Shaping a minibinder for a DUF4351 domain-containing protein

The target is a DUF4351 domain-containing protein from Thermosynechococcus, possibly just one domain of it: AREEGLQQGLQQGLQQGLQQGLQQGLQEGEVLVVLRLLRRRFGSVPRELEECIRHLSPNQIEALAEALLDFTDLEEVFAWLNRSA

The starting design is a 93-residue minibinder: SKEFEKKIEEGVKKAVEEINKTGPFQVIRLKDKKKNRILHMLIPPPAKDEKGELKYNFIVLLSDGKKKELFRGSAKDAKEIIKKVKEIVKKAQ

The two are predicted to dock like this:
């Protein structure tokens, strides 16, 4: 195989791996922030709810983070998940 | 009431089917018009217990506009979820 083709393949693989790692890290960070905000707002977050929140897409996590600013009780989180997930 | 219990049965059966097909979790909202309350149910994807058997760890939130009560449950299948949710609804009366 040509050295140029192998080198391009390795560079593309490294870039894709780094991008995937950064994307996962950012999503995991957003989940942790949302869970922390929910805990501060409502005291505790049931483990079952935390599990469901960890399965939300990046767009859904961002939308939840914005919506929770207006929530006054935990029921609104359940209602939001019913509409959005 | 028998009509609300039927809604529970239909809702849970559909939710478990959807979890098994596409995942990852389901959130159900049912209105109990006779009692003027709303049932929210959250069903995460099933996990395996210490014996390797499937286990659904779910929560139910009942709200009548003034009082909110949270209940936890575990079940092996949709039939058991339905049974436990019906018991929760009767107990919360």
């Amino acid at each position: 195989a040509r050295e140029e083709g192998l080198q391009q393949g390795l560079q593309q693989g490294l870039q894709q791996g780094l991008q995937q790692g950064l994307q996962q890290g950012l999503q995991e960070g957003e989940v942790l922030v949302v869970l922390r905000l929910l805990r501060r707002r409502f005291g505790s977050v049931p483990r079952e709810l935390e599990e469901c929140i960890r399965h939300l897409s990046p767009n859904q996590i961002e939308a939840l983070a914005e919506a929770l600013l207006d929530f006054t009780d935990l029921e609104e989180v359940f209602a939001w998940l019913n509409r959005s997930a | 009431s028998k009509e609300f219990e039927k809604k529970i049965e239909e809702g849970v059966k559909k939710a478990v089917e959807e979890i098994n097909k596409t995942g990852p979790f389901q959130v159900i909202r049912l209105k109990d018009k006779k009692k003027n309350r709303i049932l929210h149910m959250l069903i995460p994807p099933p996990a395996k217990d210490e014996k390797g058997e499937l286990k659904y760890n779910f929560i139910v939130l009942l709200s009548d506009g003034k009082k909110k009560e949270l209940f936890r449950g575990s079940a092996k299948d949709a039939k058991e979820i339905i049974k436990k949710v019906k018991e929760i609804v009767k107990k919360a009366q």

The site is mostly helical. It includes the target's hydrophobic P46, L49, C52, L56, F78 and L81 and its acidic E48, E51, D73 and E75, and the binder meets it with strands and loops. All structures and outcomes here come from computation, not experiment. Each round mutates the best design so far, and its mutations carry forward only if the variant ranks better. Mutated residues are always the binder's.

Problem 1. Loop residue P24 rests on target H55. In strand 5, K68 forms salt bridges with target D73 and E75, and L70 grazes target P46 and F78. What do P24R, K68P and L70Y do together?

Solution. The variant ranks worse and has no reliable pose. Proline removes a charge and can disrupt a strand, but the three effects cannot be separated.

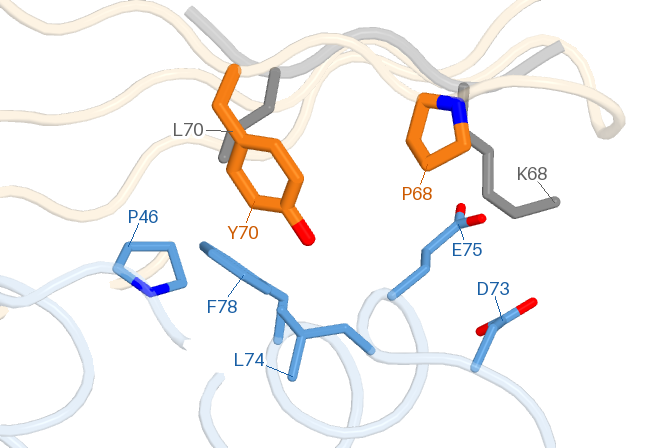
L70Y and K68P near target P46, D73, E75 and F78, with old side chains gray, new ones orange and target residues blue. These views use one predicted model apiece and draw its polar contacts as dashes; the text follows the consensus of the predictions, so the two can differ.

Problem 2. L61, in strand 4, packs against target E75 and F78. How does L61V fare?

Solution. It brings a large predicted loss, with no dependable placement on the target. Valine suits strands but is probably too short to cover F78.

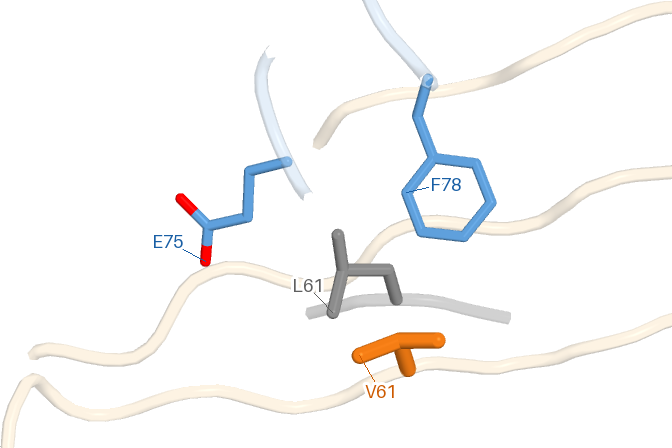
L61V beside target E75 and F78.

Problem 3. L70 only brushes target P46 and F78. What happens with L70F alone?

Solution. The design ranks worse. The ring does pack against target L74 and F78, so the contacts do not explain the loss.

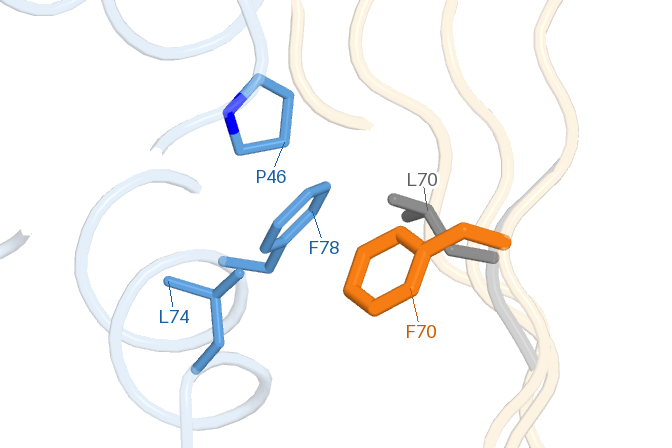
L70F with target P46, L74 and F78.

Problem 4. P24 lies against target H55. What is the effect of P24N?

Solution. This is a predicted gain, and N24 is kept, although it makes no lasting target contact. Binder F25 trades target H55 for L81, and binder L70 settles on target P46, while binder L42 and P44 leave target F78 and E48, respectively. Removing proline may let the loop seat differently.

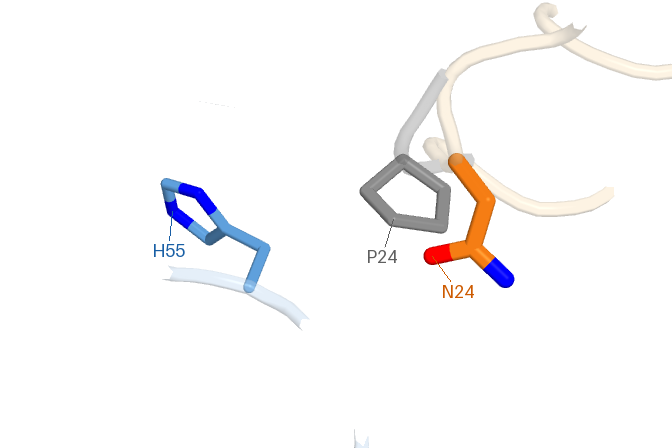
P24N near target H55.

Problem 5. I28 and N57 lightly touch target N82 and E48, respectively, and L61 sits on target E75 and F78. How do I28T, N57E and L61V fare?

Solution. They rank far worse, and the pose is uncertain. L61V was very costly alone and may account for this too.

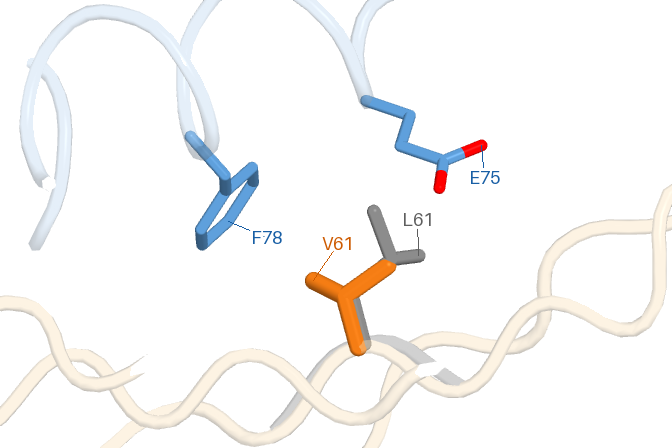
L61V by target E75 and F78, with the variant laid onto the earlier design's pose.

Problem 6. In strand 2, H40 hydrogen-bonds to target E75 and touches F78, while L42 contacts target E48, L49 and C52. K68 pairs with target D73. What follows from H40D, L42T and K68R?

Solution. The predicted loss is large, and no convincing complex emerges. Aspartate could repel target E75 and threonine offers less hydrophobic surface, though neither is isolated here.

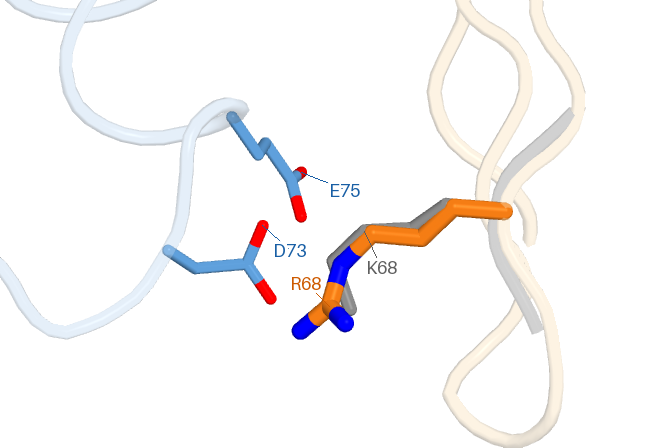
K68R by target D73 and E75, with the variant laid onto the earlier design's pose.

Problem 7. V27, in strand 1, packs on target L81 and N82, with a backbone hydrogen bond to N82. K68 pairs with target D73, and L70 touches target P46. What about V27I, K68N and L70F?

Solution. The trio ranks far worse, without a trustworthy pose. L70F already hurt alone, and losing the lysine's charge may add to that.

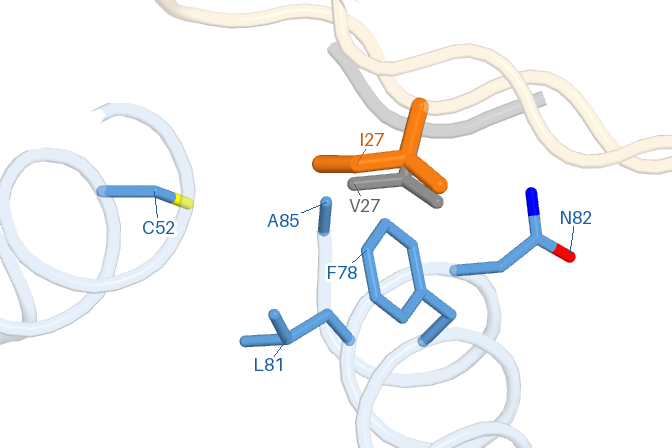
V27I among target C52, F78, L81, N82 and A85.

Problem 8. R72, in strand 5, forms a salt bridge with target E48. What does R72H do?

Solution. A predicted loss follows. Histidine hydrogen-bonds to target E48 but gives up both the salt bridge and the packing, perhaps because its short, stiff side chain fits less well.

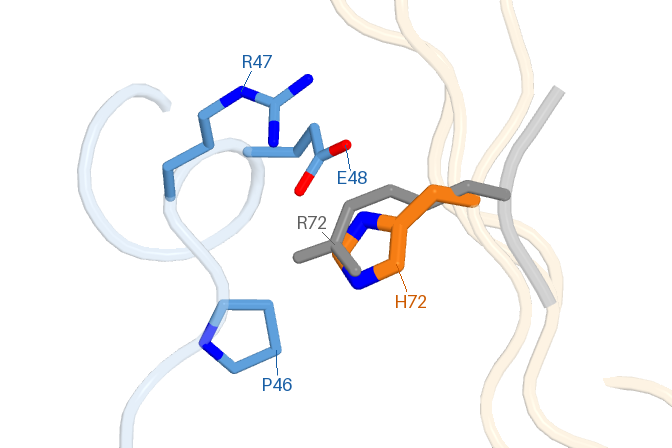
R72H near target P46, R47 and E48.

Problem 9. R29 and N57 skim target N82 and E48, respectively, and L42 lies against target E48, L49 and C52. How do R29V, L42I and N57Y rank?

Solution. They rank far worse. With no credible pose and three changes at once, the cause stays open.

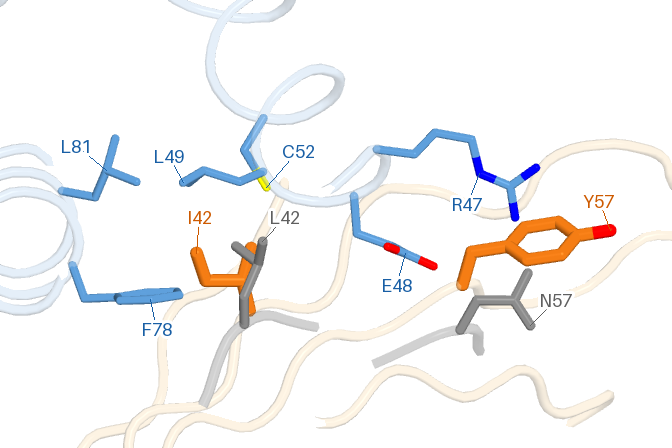
L42I and N57Y with target E48, L49, C52 and F78.

Problem 10. I59, in strand 4, packs against target P46, E48 and F78. Does I59L matter?

Solution. It ranks better and carries forward. Leucine keeps the same partners, while binder L42 regains target F78 and binder P44 meets target C52. Branching farther from the backbone may let the surfaces nest more closely.

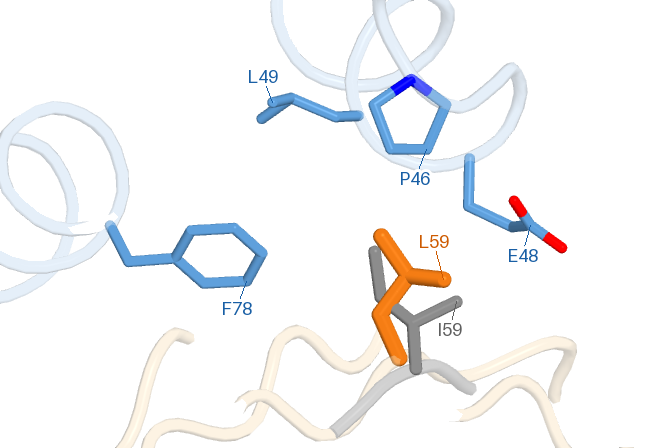
I59L with target P46, E48, L49 and F78.

Problem 11. L70 rests on target P46. What comes of L70V?

Solution. The result is a large predicted loss. Valine holds no steady target contact, and binder P44 loses target C52. Since phenylalanine also ranked worse, this spot seems to suit leucine's size and shape.

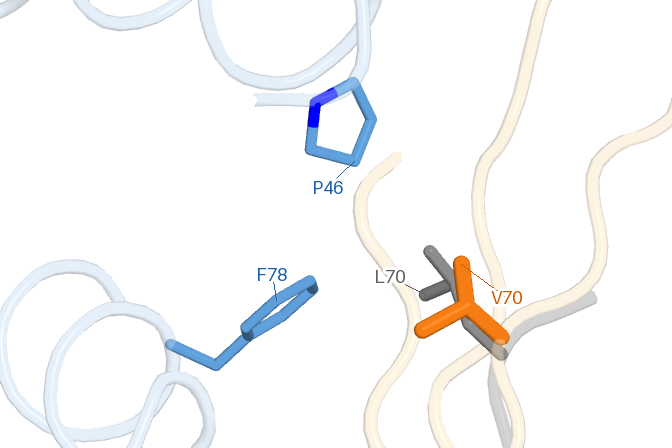
L70V near target P46 and F78.

Problem 12. K31 has no regular target partner. H40 and S63 both hydrogen-bond to target E75, and H40 also touches target F78. What do K31E, H40Y and S63R do?

Solution. Together they give a predicted gain, and all three stay. Y40 covers target E75, F78 and A79, R63 forms a salt bridge with target E75, and binder L70 reaches target F78. E31 remains out of contact. The broader ring and the new charge pair are plausible contributors, but neither is tested alone.

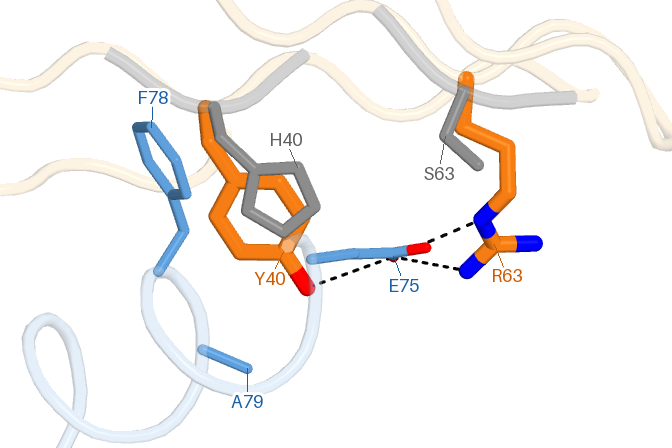
H40Y and S63R with target E75, F78 and A79.

Problem 13. Loop residue F25 covers target C52, L56, L81 and A85. I28 grazes target N82, and L70 contacts target F78. How do F25L, I28V and L70P fare?

Solution. The variant ranks far worse and cannot be placed with confidence. A smaller side chain on that hydrophobic patch, or a proline in strand 5, could be responsible.

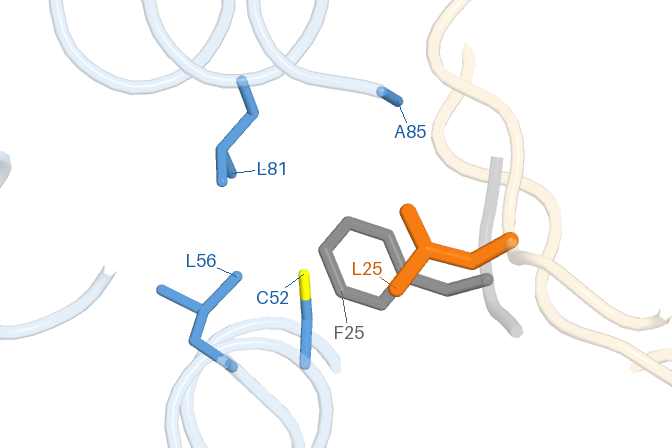
F25L among target C52, L56, L81 and A85.

Problem 14. R72 packs against target E48 and pairs with its charge. What is the effect of R72Q?

Solution. The ranking is essentially unchanged, so arginine stays. Glutamine hydrogen-bonds to target E48 and, unlike histidine, still packs against it. That packing may matter more than the charge.

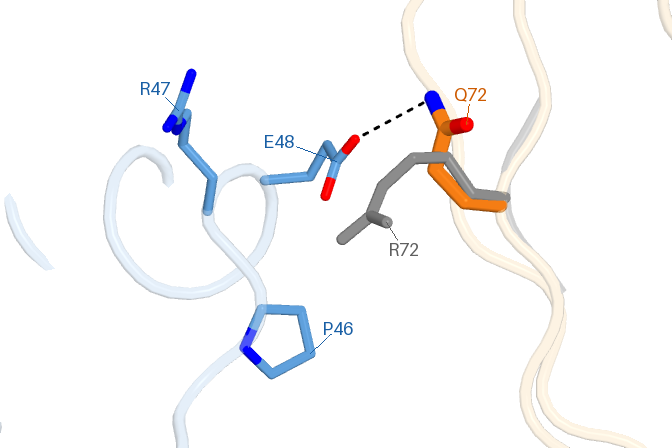
R72Q near target P46, R47 and E48.

Problem 15. L42 touches target E48, L49, C52 and F78, L61 touches target E75 and F78, and R72 pairs with target E48. What happens with L42V, L61Y and R72Y?

Solution. The set ranks about the same and is dropped. V42 keeps only target E48 and F78, Y61 adds a hydrogen bond to target E75, and Y72 packs on target E48. Binder F25 shifts from target L56, L81 and A85 toward E51 and H55. Gains and losses may cancel.

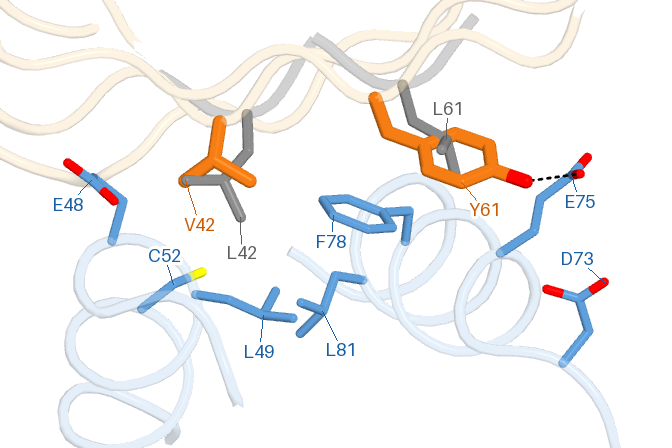
L42V and L61Y with target E48, L49, C52, E75 and F78.

Problem 16. Y40 spans target E75, F78 and A79. How does Y40L rank?

Solution. It ranks far worse. Leucine misses target A79, binder V27 loses its backbone hydrogen bond to target N82, and binder K68 loses its salt bridge with target E75. New contacts appear around target P46 and E48, suggesting that the binder shifts without a flat ring here.

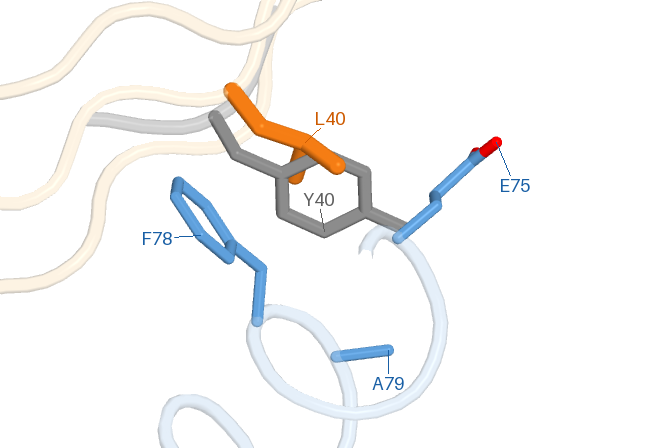
Y40L with target E75, F78 and A79.

Problem 17. Starting again from Y40 on target E75, F78 and A79, what does Y40R do?

Solution. It causes a large predicted loss and leaves the pose unresolved. Arginine might pair with target E75, but apparently cannot replace the ring, which tyrosine and the original histidine both supply.

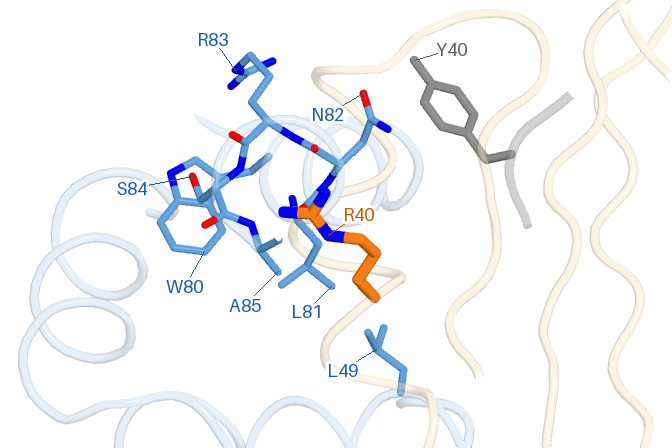
Y40R with target L81, N82 and A85, with the variant laid onto the earlier design's pose.

Problem 18. L42 contacts target E48, L49, C52 and F78, loop residue P44 touches target C52, and A47 has no stable target contact. What do L42P, P44L and A47K do?

Solution. The combination ranks better and is kept. P42 retains only target F78, while L44 spreads over target E48, E51 and C52, and binder K47 just reaches target E51. Binder F25 adds target H55, and binder Y40 adds target N82. L44 may take over surface that position 42 gives up, though no single mutation can be credited.

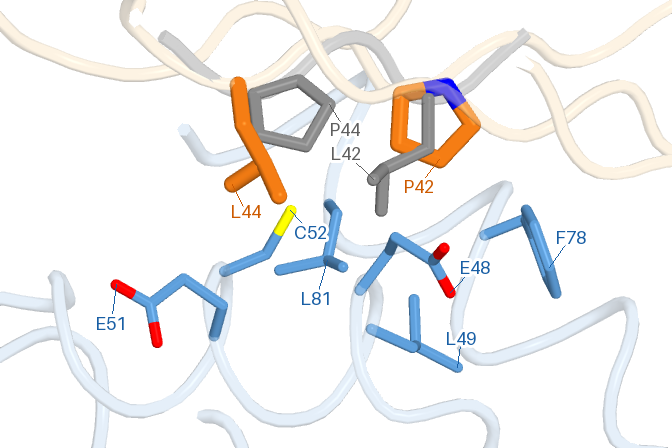
L42P and P44L with target E48, E51, C52 and F78.

Problem 19. L44 lies on target E48, E51 and C52, and L59 on target P46, E48 and F78. R72 pairs with target E48, close to the like-charged target R47. How do L44Q, L59R and R72E fare?

Solution. A large predicted loss results, with no reliable pose. Two hydrophobic side chains turn polar and a glutamate lands near target E48, and any of these could be costly.

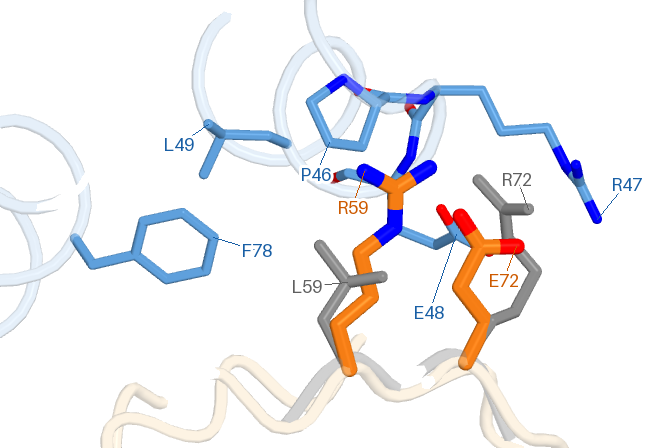
L59R and R72E by target P46, R47, E48 and F78, with the variant laid onto the earlier design's pose.

The best design overall comes from round 18 and carries P24N, K31E, H40Y, L42P, P44L, A47K, I59L and S63R. It ranks far better than the start, and its interface is predicted with confidence: SKEFEKKIEEGVKKAVEEINKTGNFQVIRLEDKKKNRILYMPILPPKKDEKGELKYNFLVLLRDGKKKELFRGSAKDAKEIIKKVKEIVKKAQ

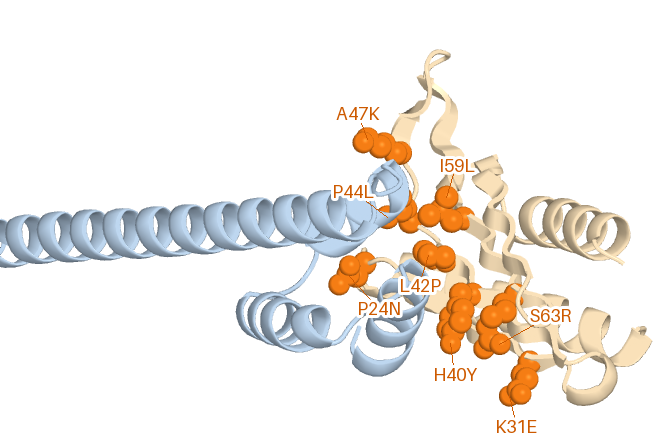
The final complex, with the target pale blue, the binder pale orange and side chains that differ from the start as orange spheres.

The predictions favor a binder that surrounds target F78 with well-fitted side chains: an aromatic ring at 40 and leucines at 59, 61 and 70, joined by P42. Binder F25 and V27 cover the neighboring patch around target L81, and L44 lies across target E48, E51 and C52. Position 24 does better with asparagine than proline, even without touching the target.

At the acidic edge, the best design sets R63 and K68 against target E75, with K68 also reaching D73, although neither charge is tested alone. Position 72 accepts arginine or glutamine packed against target E48. The predictions argue against valine at 61 or 70, phenylalanine at 70, leucine or arginine at 40, and histidine at 72. Prolines in strand 5 and acidic residues facing the target's glutamates are also suspect, but that evidence comes only from combined mutations.